# A nanobody against the thioredoxin domain of C. elegans TXNDC9

The target is the thioredoxin domain of thioredoxin domain-containing protein 9 from Caenorhabditis elegans, and the binder is a 123-residue nanobody. All structures and outcomes here are computed predictions, with no experiment behind them.

Target: YEEVADEKEFFEATKKSDKVVCLFYLPGNFRCKIVDKHFEILARKHVGTRFIHVNAEKVHFLTTRLNIRVIPSIAIVVKQQTVDYIRGFDELGGKDEFTTETMENRLARSEV

Starting design: QVQLVESGGGLVQAGGSLRLSCAASESTSNIYTMGWFRQAPGPEREFVATIRWSDGITYYRNSVKGRFTISRDNAKNTVYLQMNNMKPEDTAVYYCAALILIPSRSDEYKYYWGQGTQVTVSS

Structure prediction before any mutation:
């Protein structure tokens, strides 16, 4: 589970891996830390999937292009194409308390 | 609605300096971050520098560290970029950007862009 510093590193990550899961975060947002904990577990379990996170403050062109309005948001990139998004927690039960399995099952819709 | 008004672009010789300014059109306490991005011919869009409004924490693109300084004036909702020791590769359209918190939900934000200002560094 790794930090990317800017849009260039984001696109480089998507070129190096066929399956990328990216968290868009803001520092100090506690919901982003909840996602971090789940992704630390899932990154070790799903070795064929690259889990990354990026500070939304540093990727204004990318967040505009992807219409990222909710933080946290998760973009799922397969073979350099964004195939799905998880925007906030509404699809994860709408509460802060959800299991790693709940996140894993949601990501599995895109085979990641 | 927030509008971002940039100023200070232009032509400068290599080694010279320019200072960019960007003011938000409305006074708002909801600014999370303001900063500068640039788009040059050939290269795609680039992060340049940002400053977080609450605590003044800054981020810089590595190639501009030590040459560019971002600062803010909270009372004027204005961000500045001091660009020193400029190089021809700094030539680009520079865009002011703002990330604004939407109070309806604590996790929702809006992204605003200025119109862009041309900066040209001659050799």
């Amino acid at each position: 589970y790794e930090e990317v510093a800017d849009e260039k590193e984001f696109f480089e990550a998507t070129k190096k891996s066929d399956k990328v899961v990216c968290l868009f975060y803001l520092p100090g947002n506690f919901r982003c830390k909840i996602v971090d904990k789940h992704f630390e577990i899932l990154a070790r379990k799903h070795v064929g999937t690259r889990f990354i996170h990026v500070n939304a403050e540093k990727v204004h062109f990318l967040t505009t292009r992807l219409n990222i309005r909710v933080i946290p948001s998760i973009a799922i990139v397969v073979k350099q194409q964004t195939v799905d998004y998880i925007r906030g927690f509404d699809e994860l039960g709408g509460k802060d308390e959800f299991t790693t399995e709940t996140m894993e099952n949601r990501l599995a819709r895109s085979e990641v | 609605q927030v509008q971002l008004v940039e100023s200070g672009g232009g032509l400068v010789q290599a080694g010279g300096s320019l200072r960019l300014s960007c003011a938000a059109s409305e006074s708002t306490s909801n600014i999370y971050t303001m900063g500068w991005f640039r788009q040059a011919p050939g290269p795609e869009r680039e992060f340049v520098a940002t400053i977080r409004w609450s605590d003044g924490i800054t981020y810089y693109r590595n190639s501009v560290k030590g040459r560019f300084t971002i600062s803010r004036d909270n009372a004027k909702n204005t961000v500045y970029l001091q660009m020193n020791n400029m190089k021809p590769e700094d030539t680009a359209v520079y865009y002011c950007a703002a990330l604004i918190l939407i109070p309806s939900r604590s996790d929702e934000y809006k992204y605003y862009w200025g119109q862009g200002t041309q900066v040209t560094v001659s050799s």

Numbering runs sequentially along each chain and follows no antibody scheme. The nanobody's CDR3 lies along the target's R69–I71 loop and reaches its R31 and D90. CDR1 meets the target's L26, P27 and E57, while CDR2 and the framework face the helical stretch carrying E57, K58, H60 and F61.

Every edit is in the binder. Each mutant is built on and compared with the parent, the best design so far.

## Along the target's E57–T64 stretch

Y111→D replaces a CDR3 ring that rests against the target's H60, T63 and I68. The modelled interface deteriorates sharply, and no reliable pose emerges. A short, charged side chain is probably a poor cover for this partly nonpolar patch.

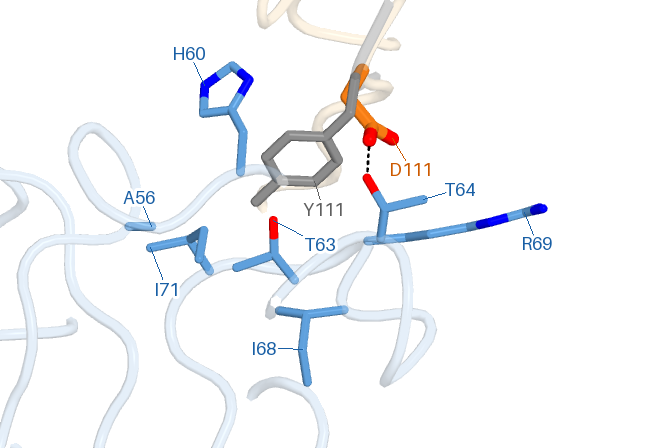
Y111→D near target H60, T63, T64 and I68, with the old side chain gray, the new one orange and target residues blue. Only one of the repeated predictions is pictured each time, with dashes for its possible hydrogen bonds; the text follows the consensus of the predictions, so the two can differ.

The next mutant pairs Y59→E with E108→R. Y59 in CDR2 leans on the target's K58, and E108 in CDR3 only grazes the target's R69 and V70. The pair comes out behind in the prediction, even though E59 forms a salt bridge with K58 and R108 contacts V70. Losing the ring or adding positive charge near R69 could be responsible.

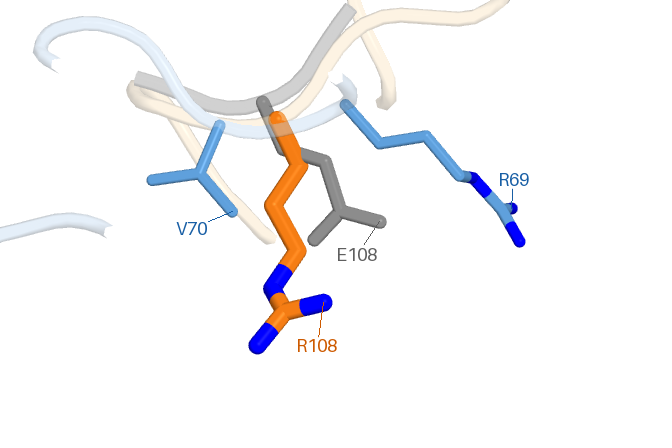
E108→R beside target R69 and V70.

T50→R lengthens a CDR2 residue that just brushes the target's E57. It falls far behind in the prediction, with no dependable placement of the binder. Arginine could in principle pair with E57, but there may be too little room for it.

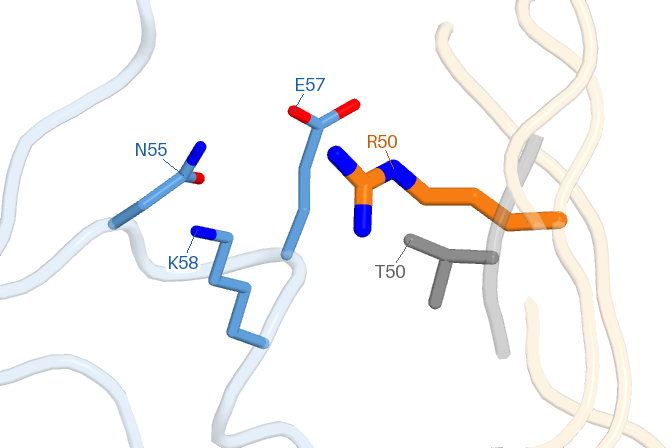
T50→R beside target N55, E57 and K58.

Y111→W enlarges the ring that sits against the target's H60, T63 and I68. The modelled interface improves, and this mutant becomes the parent. W111 contacts H60 and R69 and makes a backbone-to-backbone hydrogen bond with R69, while the binder's T50 gains a hydrogen bond to H60. The broader indole plausibly bridges helix and loop better.

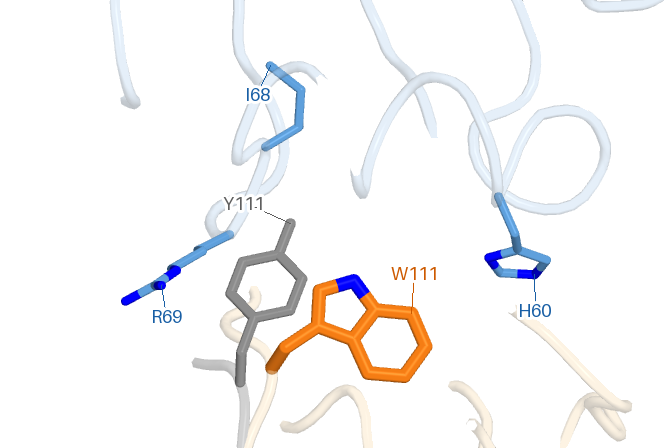
Y111→W near target H60, I68 and R69, with the old binder laid onto the new pose.

## CDR3 and its flanking loops

Y32→N and E108→N come together. In the parent, Y32 of CDR1 touches the target's L26 and hydrogen-bonds to the P27 backbone, while E108 now forms a salt bridge with the target's R31 and contacts V70. The prediction puts the mutant far behind and finds no convincing pose. A ring and a charge pair disappear at once, so either loss could be to blame.

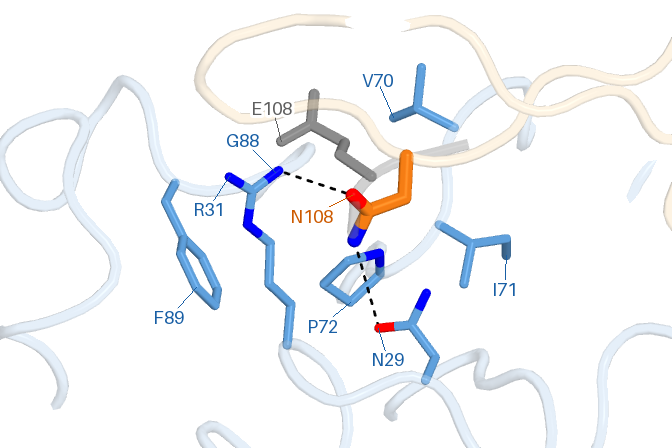
E108→N among target N29, R31, V70, I71, G88 and F89.

K110→E reverses the charge of a CDR3 residue in glancing contact with the target's R69. This mutant comes out ahead in the prediction and takes over as parent. E110 settles against V70. The binder's E108 leaves V70 to lie against R31 and G88 and hydrogen-bond to the F89 backbone, and its S106 loses a hydrogen bond to the target's D96. Removing a positive charge near R69 may let the loop seat better.

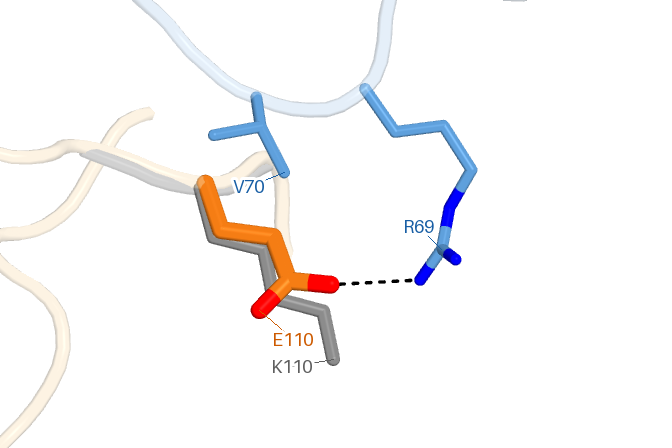
K110→E beside target R69 and V70.

Y59→V is combined with E110→R, replacing a ring that covers the target's E57 and K58 and a glutamate against its V70. The modelled interface deteriorates severely, leaving no trustworthy pose. Restoring positive charge near R69 is a plausible cause, but so is shrinking residue 59.

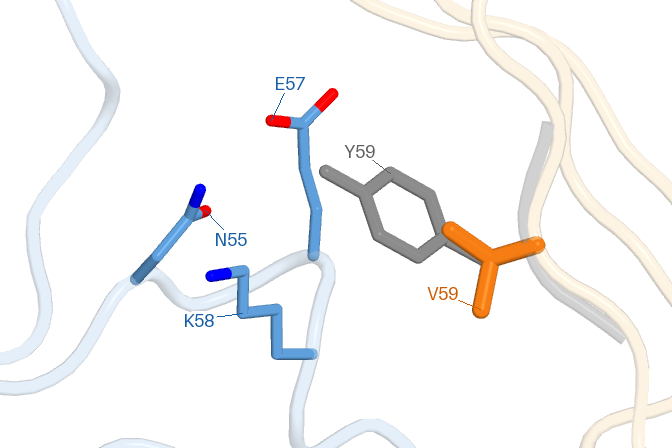
Y59→V near target N55, E57 and K58, with the mutant laid onto the parent's pose.

D107→S trims a CDR3 aspartate that touches the target's N29, hydrogen-bonds to it through both backbone and side chain, and also bonds to the F30 backbone. The prediction is essentially unchanged, so the parent stays. S107 keeps the backbone bond to N29 and contacts R31, which suggests that the carboxylate is dispensable.

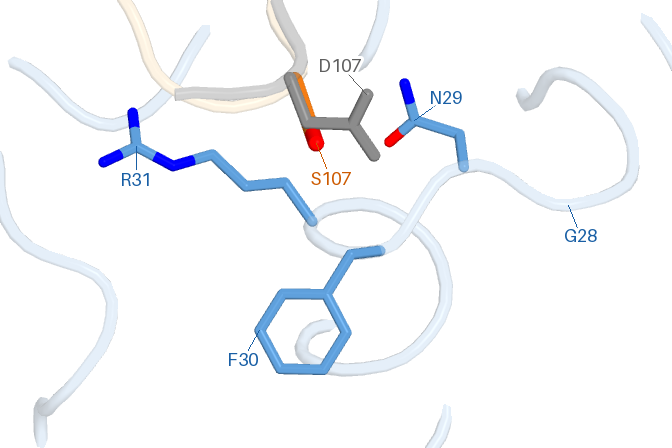
D107→S beside target G28, N29, F30 and R31.

Y59→R, on its own, swaps out the ring lying over the target's E57 and K58. It comes out behind in the prediction. R59 hydrogen-bonds to the E57 backbone and still touches K58, and the binder's W111 adds a backbone bond to R69. However, the binder loses the T50 bond to H60 and the L99 contact with I71. A flat, neutral ring may suit these mixed charges better than a flexible cation.

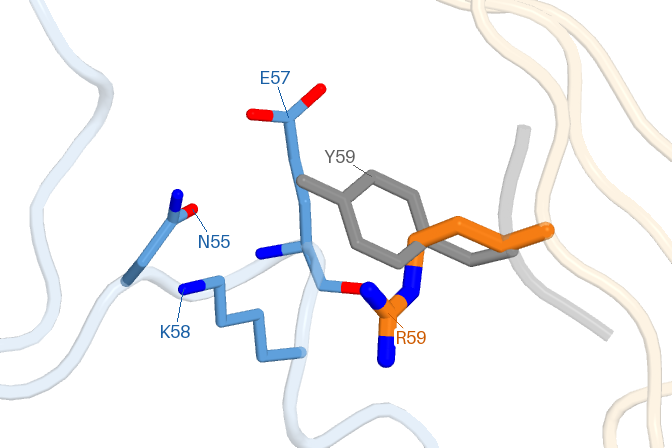
Y59→R beside target N55, E57 and K58.

## Around the target's L26 and I71

Y109→V shrinks a CDR3 residue whose ring meets the target's L26 and whose backbone pairs with that of I71. The modelled interface deteriorates greatly. The pose shifts, with V109 touching R69 and I71 and pairing with the R69 backbone instead. The binder's Y32 and T33 gain contacts with E57, but its F47 and T50 leave H60 and its E44 loses a salt bridge to R65. Valine probably cannot reach L26 to hold the loop in register.

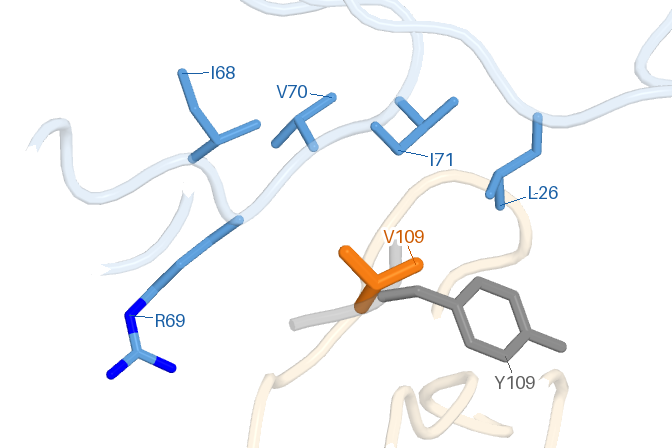
Y109→V near target L26, R69, V70 and I71, with the old binder laid onto the new pose.

Y109→D puts an acid in place of the same ring, between the target's L26 and I71. This mutant lands far behind in the prediction and has no credible pose. Like valine, aspartate is short, and it would also bring a charge into nonpolar surroundings.

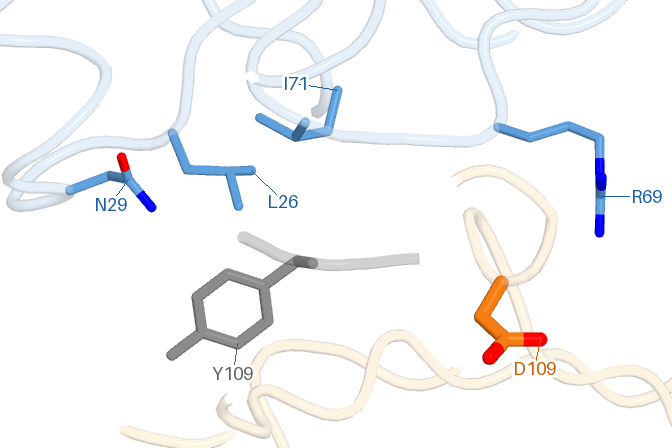
Y109→D near target L26, N29, R69 and I71, with the mutant laid onto the parent's pose.

Y32→K replaces the CDR1 tyrosine that touches the target's L26 and bonds to the P27 backbone. The result is a large deterioration of the modelled interface. K32 still reaches L26, but the P27 bond is gone and the binder's Y59 loses touch with K58. A thin, charged chain probably fills this space less well than a ring.

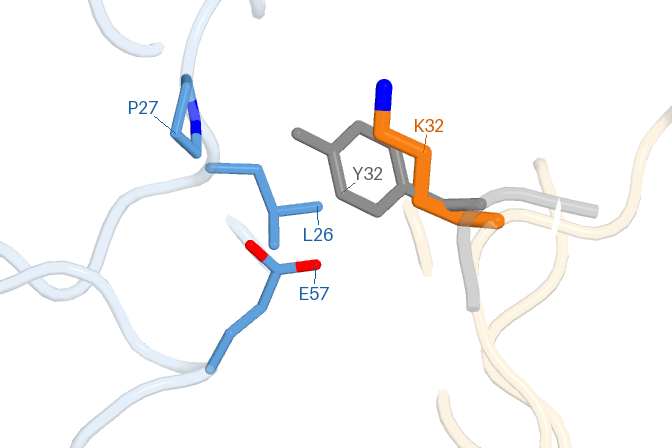
Y32→K beside target L26, P27 and E57.

W111→Y restores the original residue where tryptophan contacts the target's H60 and R69 and pairs with the R69 backbone. The reversion comes out behind in the prediction. Y111 keeps the backbone pairing and touches I68 and R69, but no longer H60, supporting the idea that the larger ring spans helix and loop better.

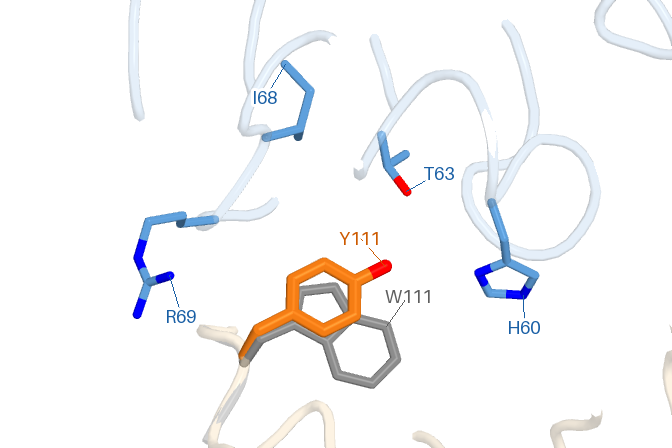
W111→Y beside target H60, T63, I68 and R69.

Y32→F removes just the hydroxyl from the residue that contacts the target's L26 and bonds to P27. Mutant and parent come out about level in the prediction, and the parent is kept. F32 lies against L26 and E57 without the hydrogen bond. Set beside the lysine result, this suggests that the ring matters more than its hydroxyl.

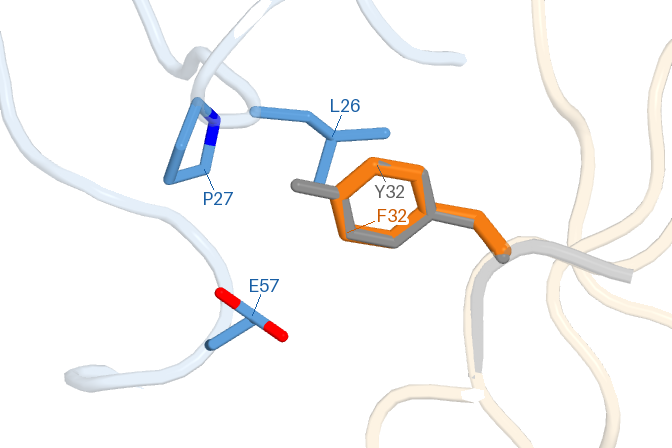
Y32→F beside target L26, P27 and E57.

## The R31 edge and the CDR2 face

E108→I replaces the glutamate that forms a salt bridge with the target's R31, touches G88 and bonds to the F89 backbone. The modelled interface deteriorates markedly. The pose moves, leaving I108 only skimming R69. The binder gains contacts from T33 to E57 and from E44 to F61, but its F47 and T50 lose H60 and its Y59 loses E57. The carboxylate appears to be an anchor that a nonpolar side chain cannot replace.

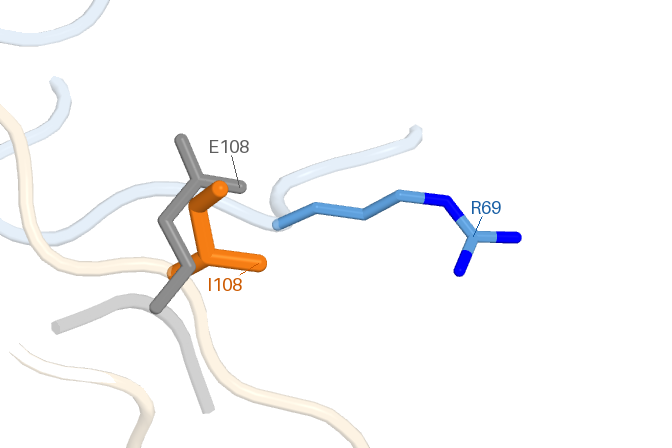
E108→I near target R69, with the old binder laid onto the new pose.

T28→V arrives with S106→P. T28 in CDR1 has no lasting contact with the target, and S106 in CDR3 makes a backbone hydrogen bond to the target's R31. The pair comes out ahead in the prediction and is carried forward. P106 keeps that bond and also nestles against R31, V28 stays clear of the target, and the binder's D107 loses one hydrogen bond to N29. Proline may stiffen the loop in a useful shape, though neither edit is tested alone.

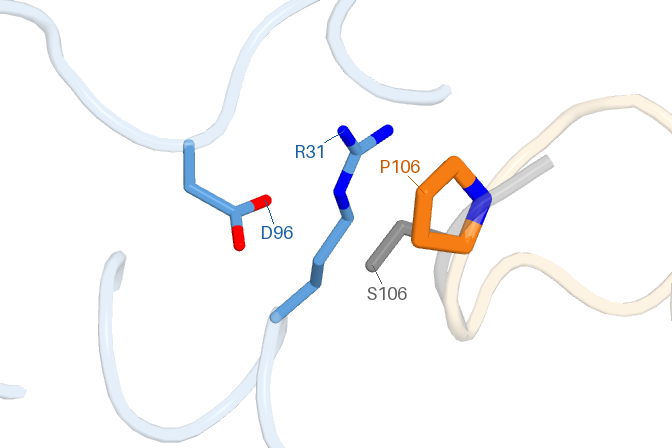
S106→P near target R31 and D96.

T50→H and Y59→K change two CDR2 residues, a threonine in light contact with the target's H60 and the tyrosine over its E57 and K58. The mutant finishes far behind in the prediction. H50 touches E57 and hydrogen-bonds to H60, K59 bonds to the K58 backbone, and the binder's E110 gains a salt bridge to R69, but its L99 leaves I71. The new contacts do not explain the drop. Crowding at 50 and loss of the ring at 59 are both possible causes.

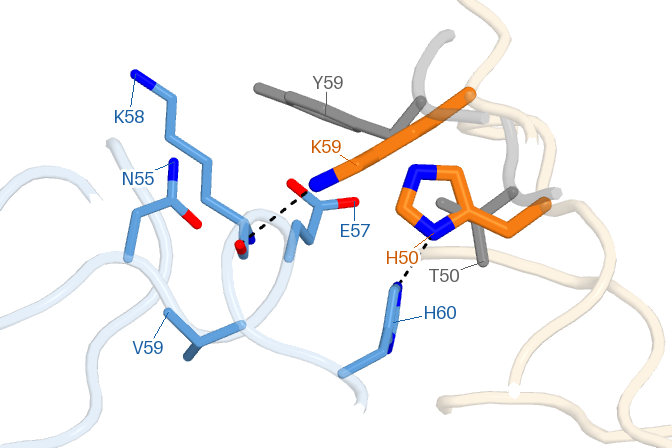
T50→H and Y59→K beside target N55, E57, K58, V59 and H60.

## What the target favors

The best design carries T28→V, S106→P, K110→E and Y111→W. It comes out far ahead of the starting design in the prediction, and its interface is modelled with confidence.

Final design: QVQLVESGGGLVQAGGSLRLSCAASESVSNIYTMGWFRQAPGPEREFVATIRWSDGITYYRNSVKGRFTISRDNAKNTVYLQMNNMKPEDTAVYYCAALILIPSRPDEYEWYWGQGTQVTVSS

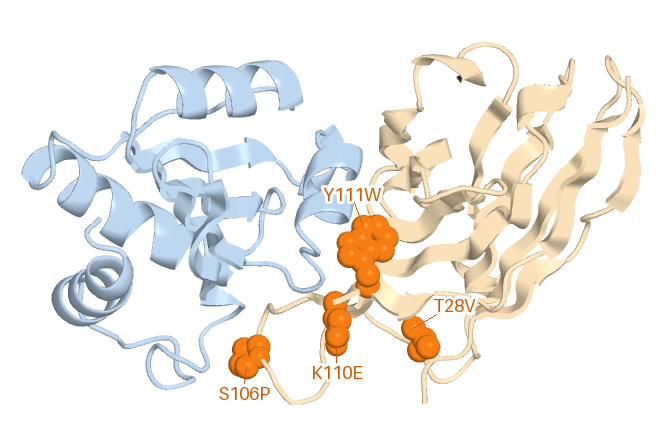
The whole final complex, with the target pale blue, the binder pale orange and side chains that differ from the start as orange spheres.

The predictions favor a CDR3 that pairs its backbone with the target's R69–I71 loop and is held by large rings: the binder's Y109 against L26, and W111 between H60 and R69. Beside them, glutamate is favored at binder position 108, where it meets the target's R31 and F89 backbone, and over lysine at 110, near R69. Position 107 tolerates serine, and proline at 106 fits against R31, although its benefit cannot be separated from that of V28.

Outside CDR3, the predictions favor an aromatic ring at binder position 32, either tyrosine or phenylalanine, against the target's L26. They also favor keeping tyrosine at 59 over E57 and K58, and the small threonine at 50. They argue against small or charged replacements for the rings, bulk at 50, a nonpolar residue at 108 and positive charge at 110. An added salt bridge or hydrogen bond does not by itself make a better modelled interface.